Substitutions in a minibinder against a bacterial DUF302 protein

The target was a bacterial DUF302 domain-containing protein.

Target sequence: MEVAQDIVKKIFTGINFKDILNDLIKEIEMRNYMITRISNIDNILDRSNSGTGTDVKFRYYKIVEFCNLESCSQIISSNLLAGVFMPVKFVVYQPAGEDQIFISFLRPTAFARLFNSKKMIRIAKILEQDMHEVLEEIIF

Starting binder sequence: LSEEEEREIERLRREINRLMDEAVALWRRLRASRSGEERARIMREINEVLEEIKEVRAELRAV

Here is the predicted structure of the unmutated complex.
């Protein structure tokens, strides 16, 4: 399995991290999704960085989890094990020493294939299209 | 880009941003609403805002 086929990645330049994160959140929420959690991985590592003494690979790294009642409920109801992959998420990061910002996600259709459910695949396609549109509409 | 085009782009971006904030606020109101009549009104408002966003985005792409 090639990672590039199942993981979508988009590169942004000319916009600071705070602004792209805010734009991402608005694009998600205006489509009737709720942000369920933002994990500030950069903050966790920053608090412990004195103990590592090693190169930090990123300046910023955040995970934005989100869902809506319809897609999350229907996917998990199709197979309770799908909760391993839900809620869906964007990973937003800026590598150390770089101006580029990356936003990536695992395609919902990639994990839906594990469950042999045509219904889950149909719902996953809709969710995946929304995730593509979110990234396409962010204006740098 | 000319200065005029840059000002128009910035104006359209601000309008899109305002409309997106409005849509988010309306979705939050809908989730908190208990009245069927109120929910229907909020849904109509959401649809109008979403259509307006589409229109302003089309205008921005044409600049």
């Amino acid at each position: 399995m090639e990672v590039a086929q199942d993981i979508v990645k988009k590169i942004f330049t000319g916009i600071n991290f705070k602004d792209i994160l805010n734009d991402l959140i608005k694009e998600i929420e205006m489509r009737n999704y709720m942000i369920t959690r933002i994990s500030n991985i950069d903050n966790i590592l920053d608090r412990s960085n004195s103990g590592t003494g090693t190169d930090v690979k990123f300046r910023y790294y955040k995970i934005v989890e989100f869902c809506n009642l319809e897609s999350c409920s229907q996917i998990i109801s199709s197979n309770l094990l799908a909760g391993v992959f839900m809620p869906v998420k964007f990973v937003v990061y800026q590598p150390a020493g770089e101006d580029q910002i990356f936003i990536s996600f695992l395609r919902p259709t990639a994990f839906a294939r594990l469950f042999n459910s045509k219904k889950m695949i149909r719902i996953a396609k809709i969710l995946e299209q929304d995730m593509h549109e979110v990234l396409e509409e962010i204006i740098f | 880009l000319s200065e005029e085009e840059e000002r128009e782009i910035e104006r359209l971006r601000r309008e899109i941003n305002r409309l997106m904030d409005e849509a988010v606020a309306l979705w939050r109101r809908l989730r908190a609403s208990r009245s069927g009549e109120e929910r229907a009104r909020i849904m109509r408002e959401i649809n109008e805002v979403l259509e307006e966003i589409k229109e302003v985005r089309a205008e921005l792409r044409a600049v």

Binding was never measured; every structure and outcome described here is a computed prediction.

1. The first mutant combined E3P and R57K and was computed to be strongly favorable relative to the starting design. Binder position 3, in helix 1, made no lasting contact as either residue. In helix 2, R57 had formed salt bridges with target E27 and E137, but lay near the like charge of target R31. K57 kept the bridges without that close approach, hydrogen-bonded to the E137 backbone and rested against target I139, which binder R61 now also reached. Relief of repulsion was a plausible explanation, although this mutant did not separate the substitutions. Both were carried forward as the baseline.

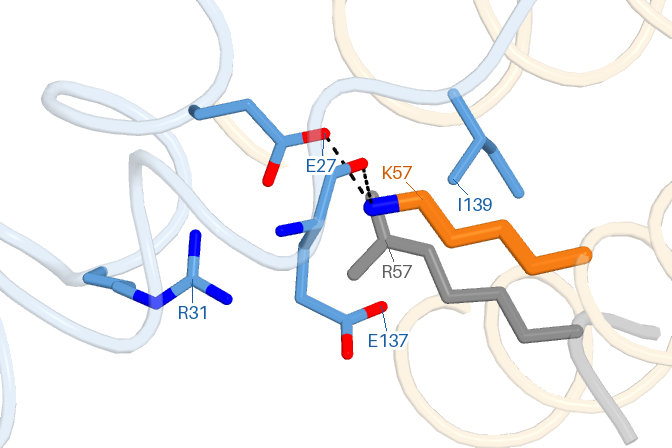
R57K is shown with target E27, R31, E137 and I139, with the old side chain in gray, the new one in orange and target residues in blue. Only one of the repeated predictions is pictured each time, with dashes for its possible hydrogen bonds; some don't hold up in repeat predictions, and the text doesn't count them.

2. V24I, in helix 1, was computed to be favorable. Valine had lain against target E29 and M30, and isoleucine kept those contacts while extending to target K26. Its extra carbon probably covered more of the nonpolar surface offered by the methionine and the stems of the charged side chains. Binder R61 also gained a hydrogen bond to the backbone of target E136. I24 joined the baseline.

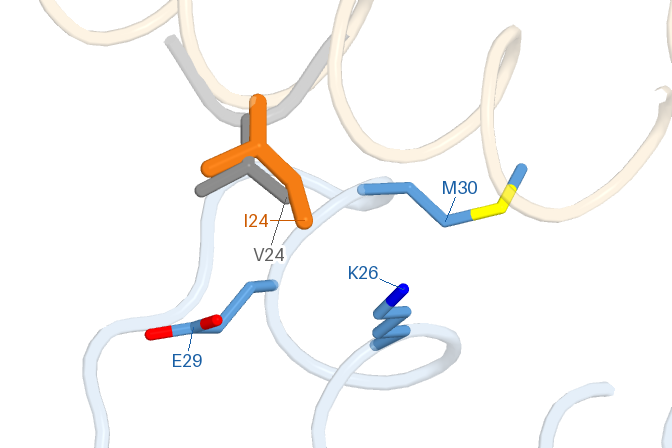
V24I is shown with target K26, E29 and M30.

3. Together, M20L and L60R gave an unfavorable computed result. L20 in helix 1 met target K26 and M30 as methionine had, and R60 in helix 2 still lay against target I139. The losses were elsewhere: binder R13 gave up its hydrogen bond to the I139 backbone, and binder K57 lost its contacts with I139 and the target E137 backbone. A new positive charge among these basic residues may have disturbed them, but the pair alone could not establish that. Neither substitution was kept.

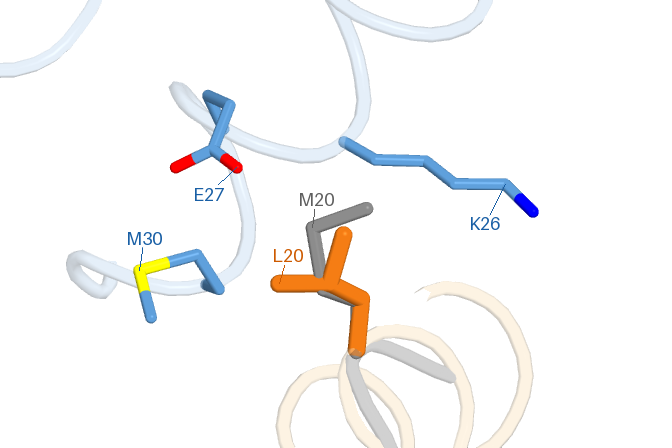
M20L is shown with target K26, E27 and M30.

4. The mutant carrying R28K and V56A was computed to be about neutral, and the baseline stood. R28 in helix 1 had only grazed target E29 in the baseline, and lysine made no persistent contact. Position 56 in helix 2 had no regular partner on the target as valine or alanine, so there was apparently little to lose at either site.

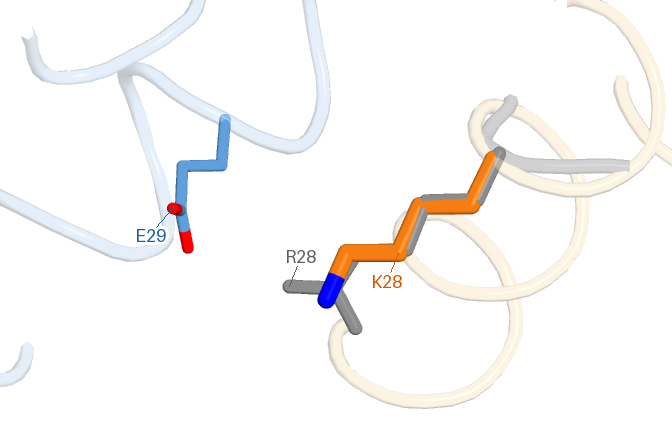
R28K is shown with target E29.

5. Pairing R13Q with M20L, both in helix 1, was computed to be strongly unfavorable. R13 had formed a salt bridge with target D23, donated a hydrogen bond to the backbone of target I139 and leaned on target F140. The shorter, uncharged glutamine merely brushed I139 and F140, while L20 touched target M30 but no longer K26. Binder K57 and R61 also lost their hydrogen bonds to the target backbone, and R61 left I139, suggesting a wider loosening around the target's C-terminus. The pair was dropped.

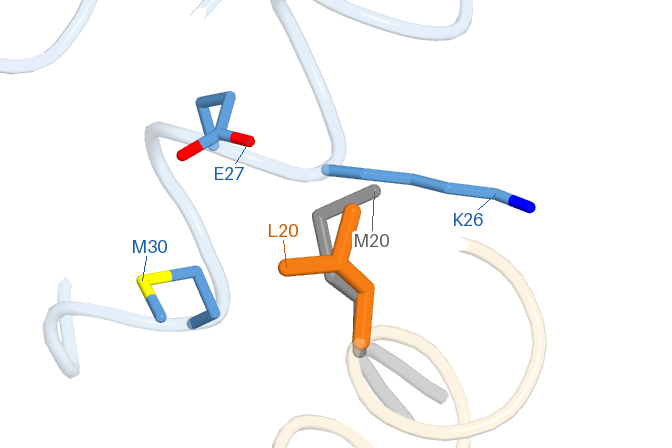
M20L is drawn beside target K26, E27 and M30.

6. On its own, R13Q was also computed to be strongly unfavorable and was not kept. Glutamine sustained none of arginine's contacts with target D23, I139 and F140. Binder L60 shifted from I139 to F140, K57 lost touch with I139, and R61 lost its hydrogen bond to the target E136 backbone. This substitution was therefore enough to cause a large setback without M20L, probably because a long, positive side chain helped hold this end of the interface together.

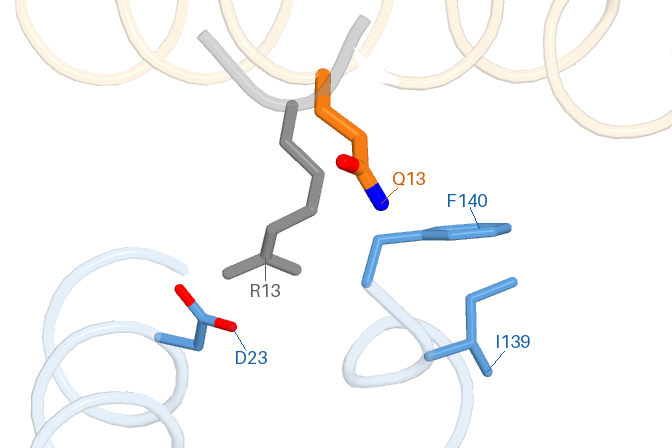
R13Q is shown with target D23, I139 and F140.

7. For R13D, M20L and L50S together, the computed effect was strongly unfavorable. The binder could not be placed reliably on the target, so its new contacts were unknown. Aspartate put a negative charge where arginine had paired with target D23, making repulsion a reasonable suspect. However, M20 had contacted target K26 and M30, and L50 in helix 2 had skimmed M30, so those substitutions could also have contributed. The baseline was retained.

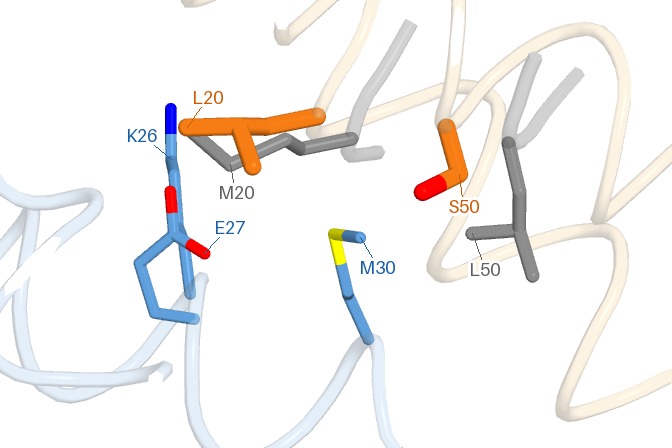
M20L and L50S are shown with target K26, E27 and M30.

8. E59A made essentially no computed difference and was not adopted. Neither glutamate nor alanine at this helix 2 position engaged the target consistently, which probably explained why the charge could be removed at no evident cost.

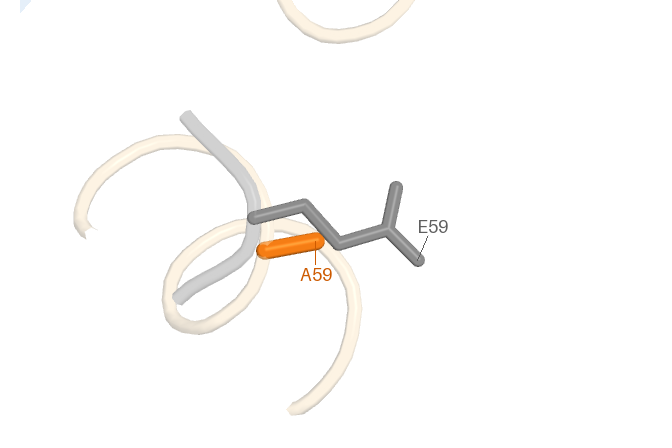
E59A is shown with no target residue near enough to be drawn.

9. The single substitution K57N was computed to be highly unfavorable. Lysine had bridged target E27 and E137, bonded to the E137 backbone and touched target I139; with asparagine, no dependable arrangement of the complex emerged. A short, neutral amide presumably could neither span the distance to those carboxylates nor balance their charge. K57 stayed in the baseline.

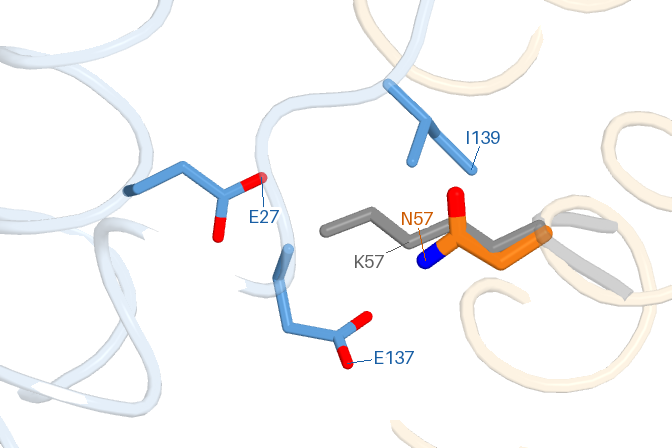
K57N is overlaid on the baseline pose with target E27, E137 and I139.

10. Combining R13K, M20L and V56A was computed to be neither favorable nor unfavorable, and the baseline did not change. K13 lay against target I139 but lacked arginine's D23 salt bridge, backbone hydrogen bond and F140 contact. L20 still met target K26 and M30, A56 remained unengaged, and binder R61 lost its contacts with target E136 and I139. These losses did not account for the level outcome. The contrast with glutamine suggested that positive charge at position 13 mattered more than any particular bond.

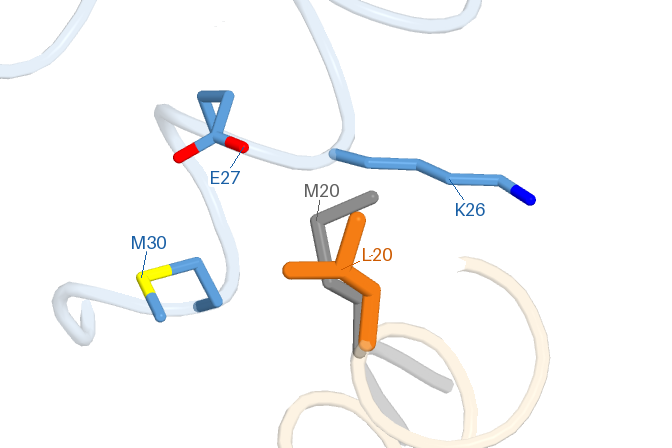
M20L appears alongside target K26, E27 and M30.

11. A mutant with K57N and L60V came out as strongly unfavorable in the computation and was set aside. Its position on the target was too uncertain for contacts to be read. L60 had rested on target I139, and valine offered less reach, but K57N alone had already produced a similar result. The effect of L60V therefore could not be judged, except that it did not compensate.

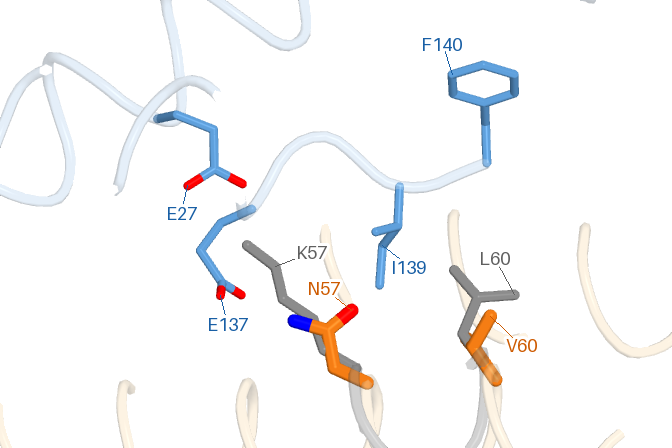
K57N and L60V are overlaid on the baseline pose with target E27, E137, I139 and F140.

12. W27H, L60V and R61Y were jointly computed to be strongly unfavorable. In helix 1, H27 preserved tryptophan's hydrogen bond to the target M30 backbone and its contacts with M30 and N32, and added a hydrogen bond to N32. In helix 2, V60 scarcely reached target I139. Y61 stayed against I139 but lost arginine's salt bridge with target E137 and hydrogen bond to the E136 backbone. The missing charge and the smaller side chains at 27 and 60 were all possible causes, and none of the substitutions was kept.

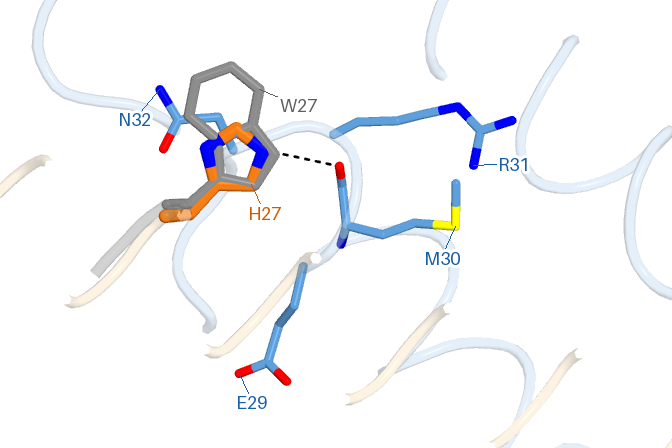
W27H is shown with target E29, M30, R31 and N32.

13. The computed outcome of R13L, K57M and R61V was highly unfavorable, leaving the baseline in place. No trustworthy binding geometry was predicted. The original side chains had supplied positive charge to target D23, E27 and E137 and hydrogen bonds to the target's C-terminal backbone. Nonpolar side chains could provide neither, which was a likely reason for the result, although their individual shares were unresolved.

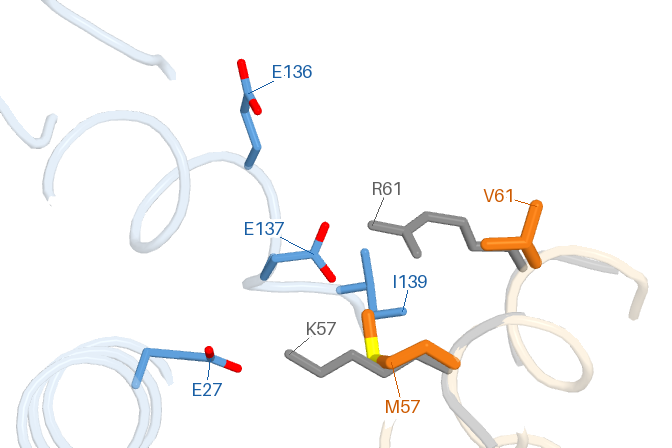
K57M and R61V are overlaid on the baseline pose with target E27, E136, E137 and I139.

14. Tested alone, M20L was computed to be roughly neutral and was not adopted. Leucine covered target K26 and M30 just as methionine had, consistent with a site that accepted either nonpolar side chain of this size. By inference, the setbacks in mutants 3, 5 and 7 arose from the accompanying substitutions or from the combinations. In mutant 3, that pointed toward L60R.

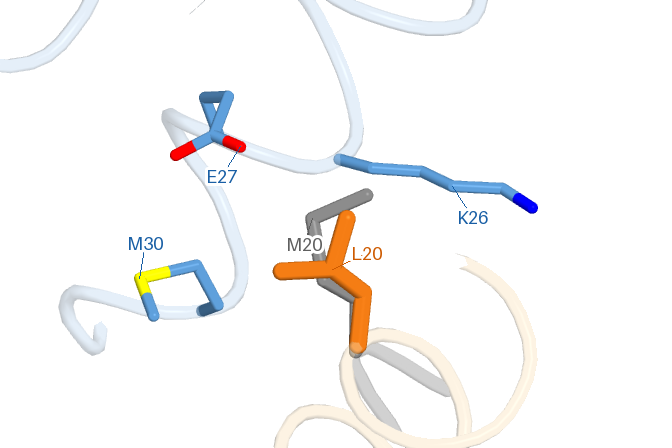
M20L is displayed with target K26, E27 and M30.

15. R13S, I24N and R31A, all in helix 1, were computed to be strongly unfavorable as a set. The binder had no well-defined placement. Serine removed the charge that had faced target D23, and asparagine put a polar group where isoleucine had covered target K26, E29 and M30. Alanine removed the side chain through which binder R31 had hydrogen-bonded to target N32 and touched M34. Any of these could have mattered, and the set was discarded.

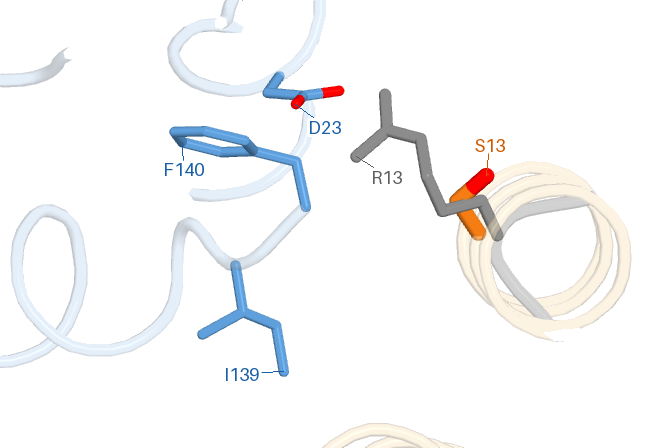
R13S is overlaid on the baseline pose with target D23, I139 and F140.

16. The mutant with M20L, L50K and K54A was computed to be favorable and became the baseline. L20 contacted target E27 in addition to K26 and M30. In helix 2, K50 only skimmed target M30, as leucine had, and position 54 had no stable contact before or after. Binder I53 lost its contact with M30, and R61 its hydrogen bond to the target E136 backbone. The contacts did not clearly explain the gain. Since M20L alone had been neutral, the benefit presumably required at least one of the other substitutions.

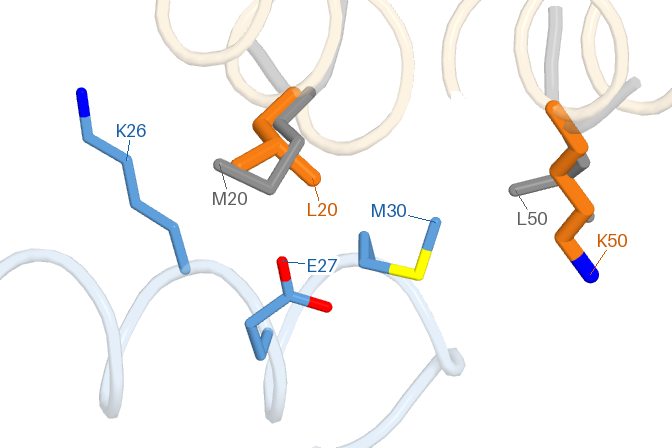
M20L and L50K are shown with target K26, E27 and M30.

17. K57R, which restored the starting residue, was computed to be strongly unfavorable and was rejected. Arginine kept the salt bridges with target E27 and E137 but again came close to target R31, and it lost lysine's hydrogen bond to the E137 backbone and contact with target I139. Binder R13 also lost its bridge to target D23. Charge alone was thus insufficient here: lysine's compact ammonium group seemed to fit where the broad guanidinium did not. This supported R57K as the source of the gain in mutant 1.

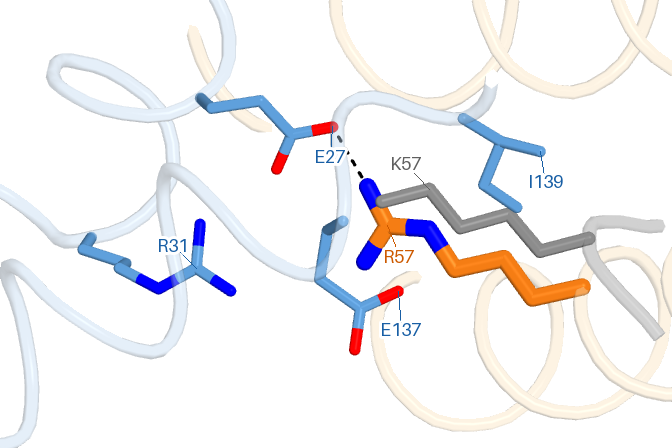
K57R is shown with target E27, R31, E137 and I139.

18. With R13K, K50L and E52R, the computed effect was unfavorable, and the baseline was kept. K13 touched target I139 without arginine's bond to its backbone or contacts with target D23 and F140. L50 settled against target M30, while position 52 in helix 2 found no consistent partner with either charge. Binder L20 lost contact with target E27, and R61 with I139. Because R13K had been tolerated in mutant 10, the decline could not be assigned to it alone.

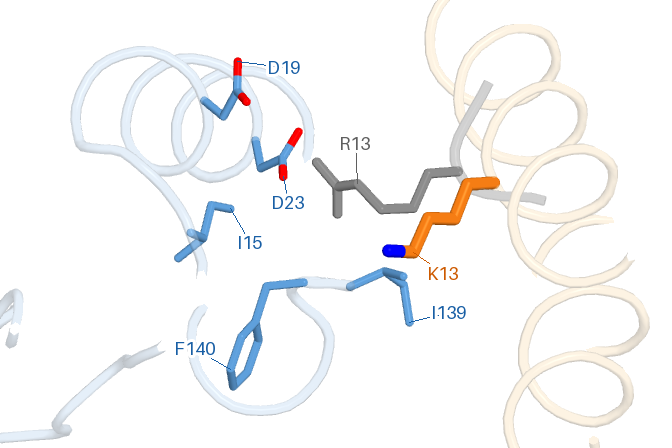
R13K is shown with target I15, D19, D23, I139 and F140.

The best design overall was mutant 16, which carried E3P, M20L, V24I, L50K, K54A and R57K and was computed to be far more favorable than the start.

Final binder sequence: LSPEEEREIERLRREINRLLDEAIALWRRLRASRSGEERARIMREINEVKEEIAEVKAELRAV

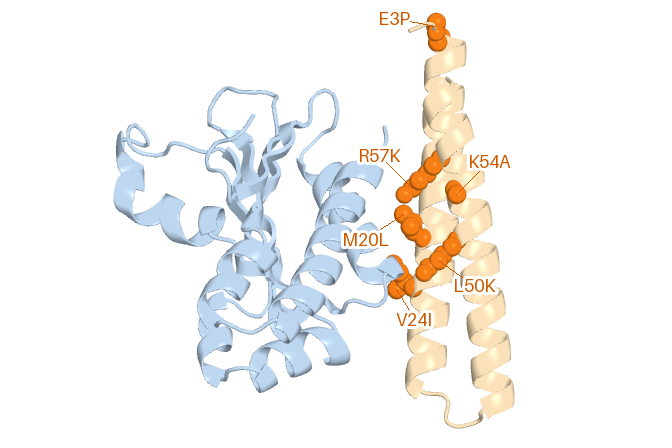
The whole final complex is shown with the target in pale blue, the binder in pale orange and the side chains that differ from the start as orange spheres.

The predictions favored a binder that covered the area around target M30 with nonpolar side chains: leucine or methionine at position 20, and isoleucine over valine at 24. Binder W27 lay against target M30 and N32 and bonded to the M30 backbone. Around this patch, binder N17 and D21 paired with target K26, binder R28 with target E29, and binder R31 with target N32 and M34. Neither W27 nor these polar residues were tested singly.

The predictions also favored positive side chains facing the target's acidic residues and C-terminus. The clearest preference was for lysine at binder position 57, bridging target E27 and E137 while staying clear of target R31. Arginine at 13 engaged target D23, I139 and F140, with lysine tolerated in one combination, while binder L60 and R61 covered I139 and R61 paired with E137. The substitutions to avoid were asparagine or arginine at 57 and those removing the positive charge at 13. On the weaker evidence of combined substitutions, the predictions also disfavored arginine at 60 and uncharged residues at 61.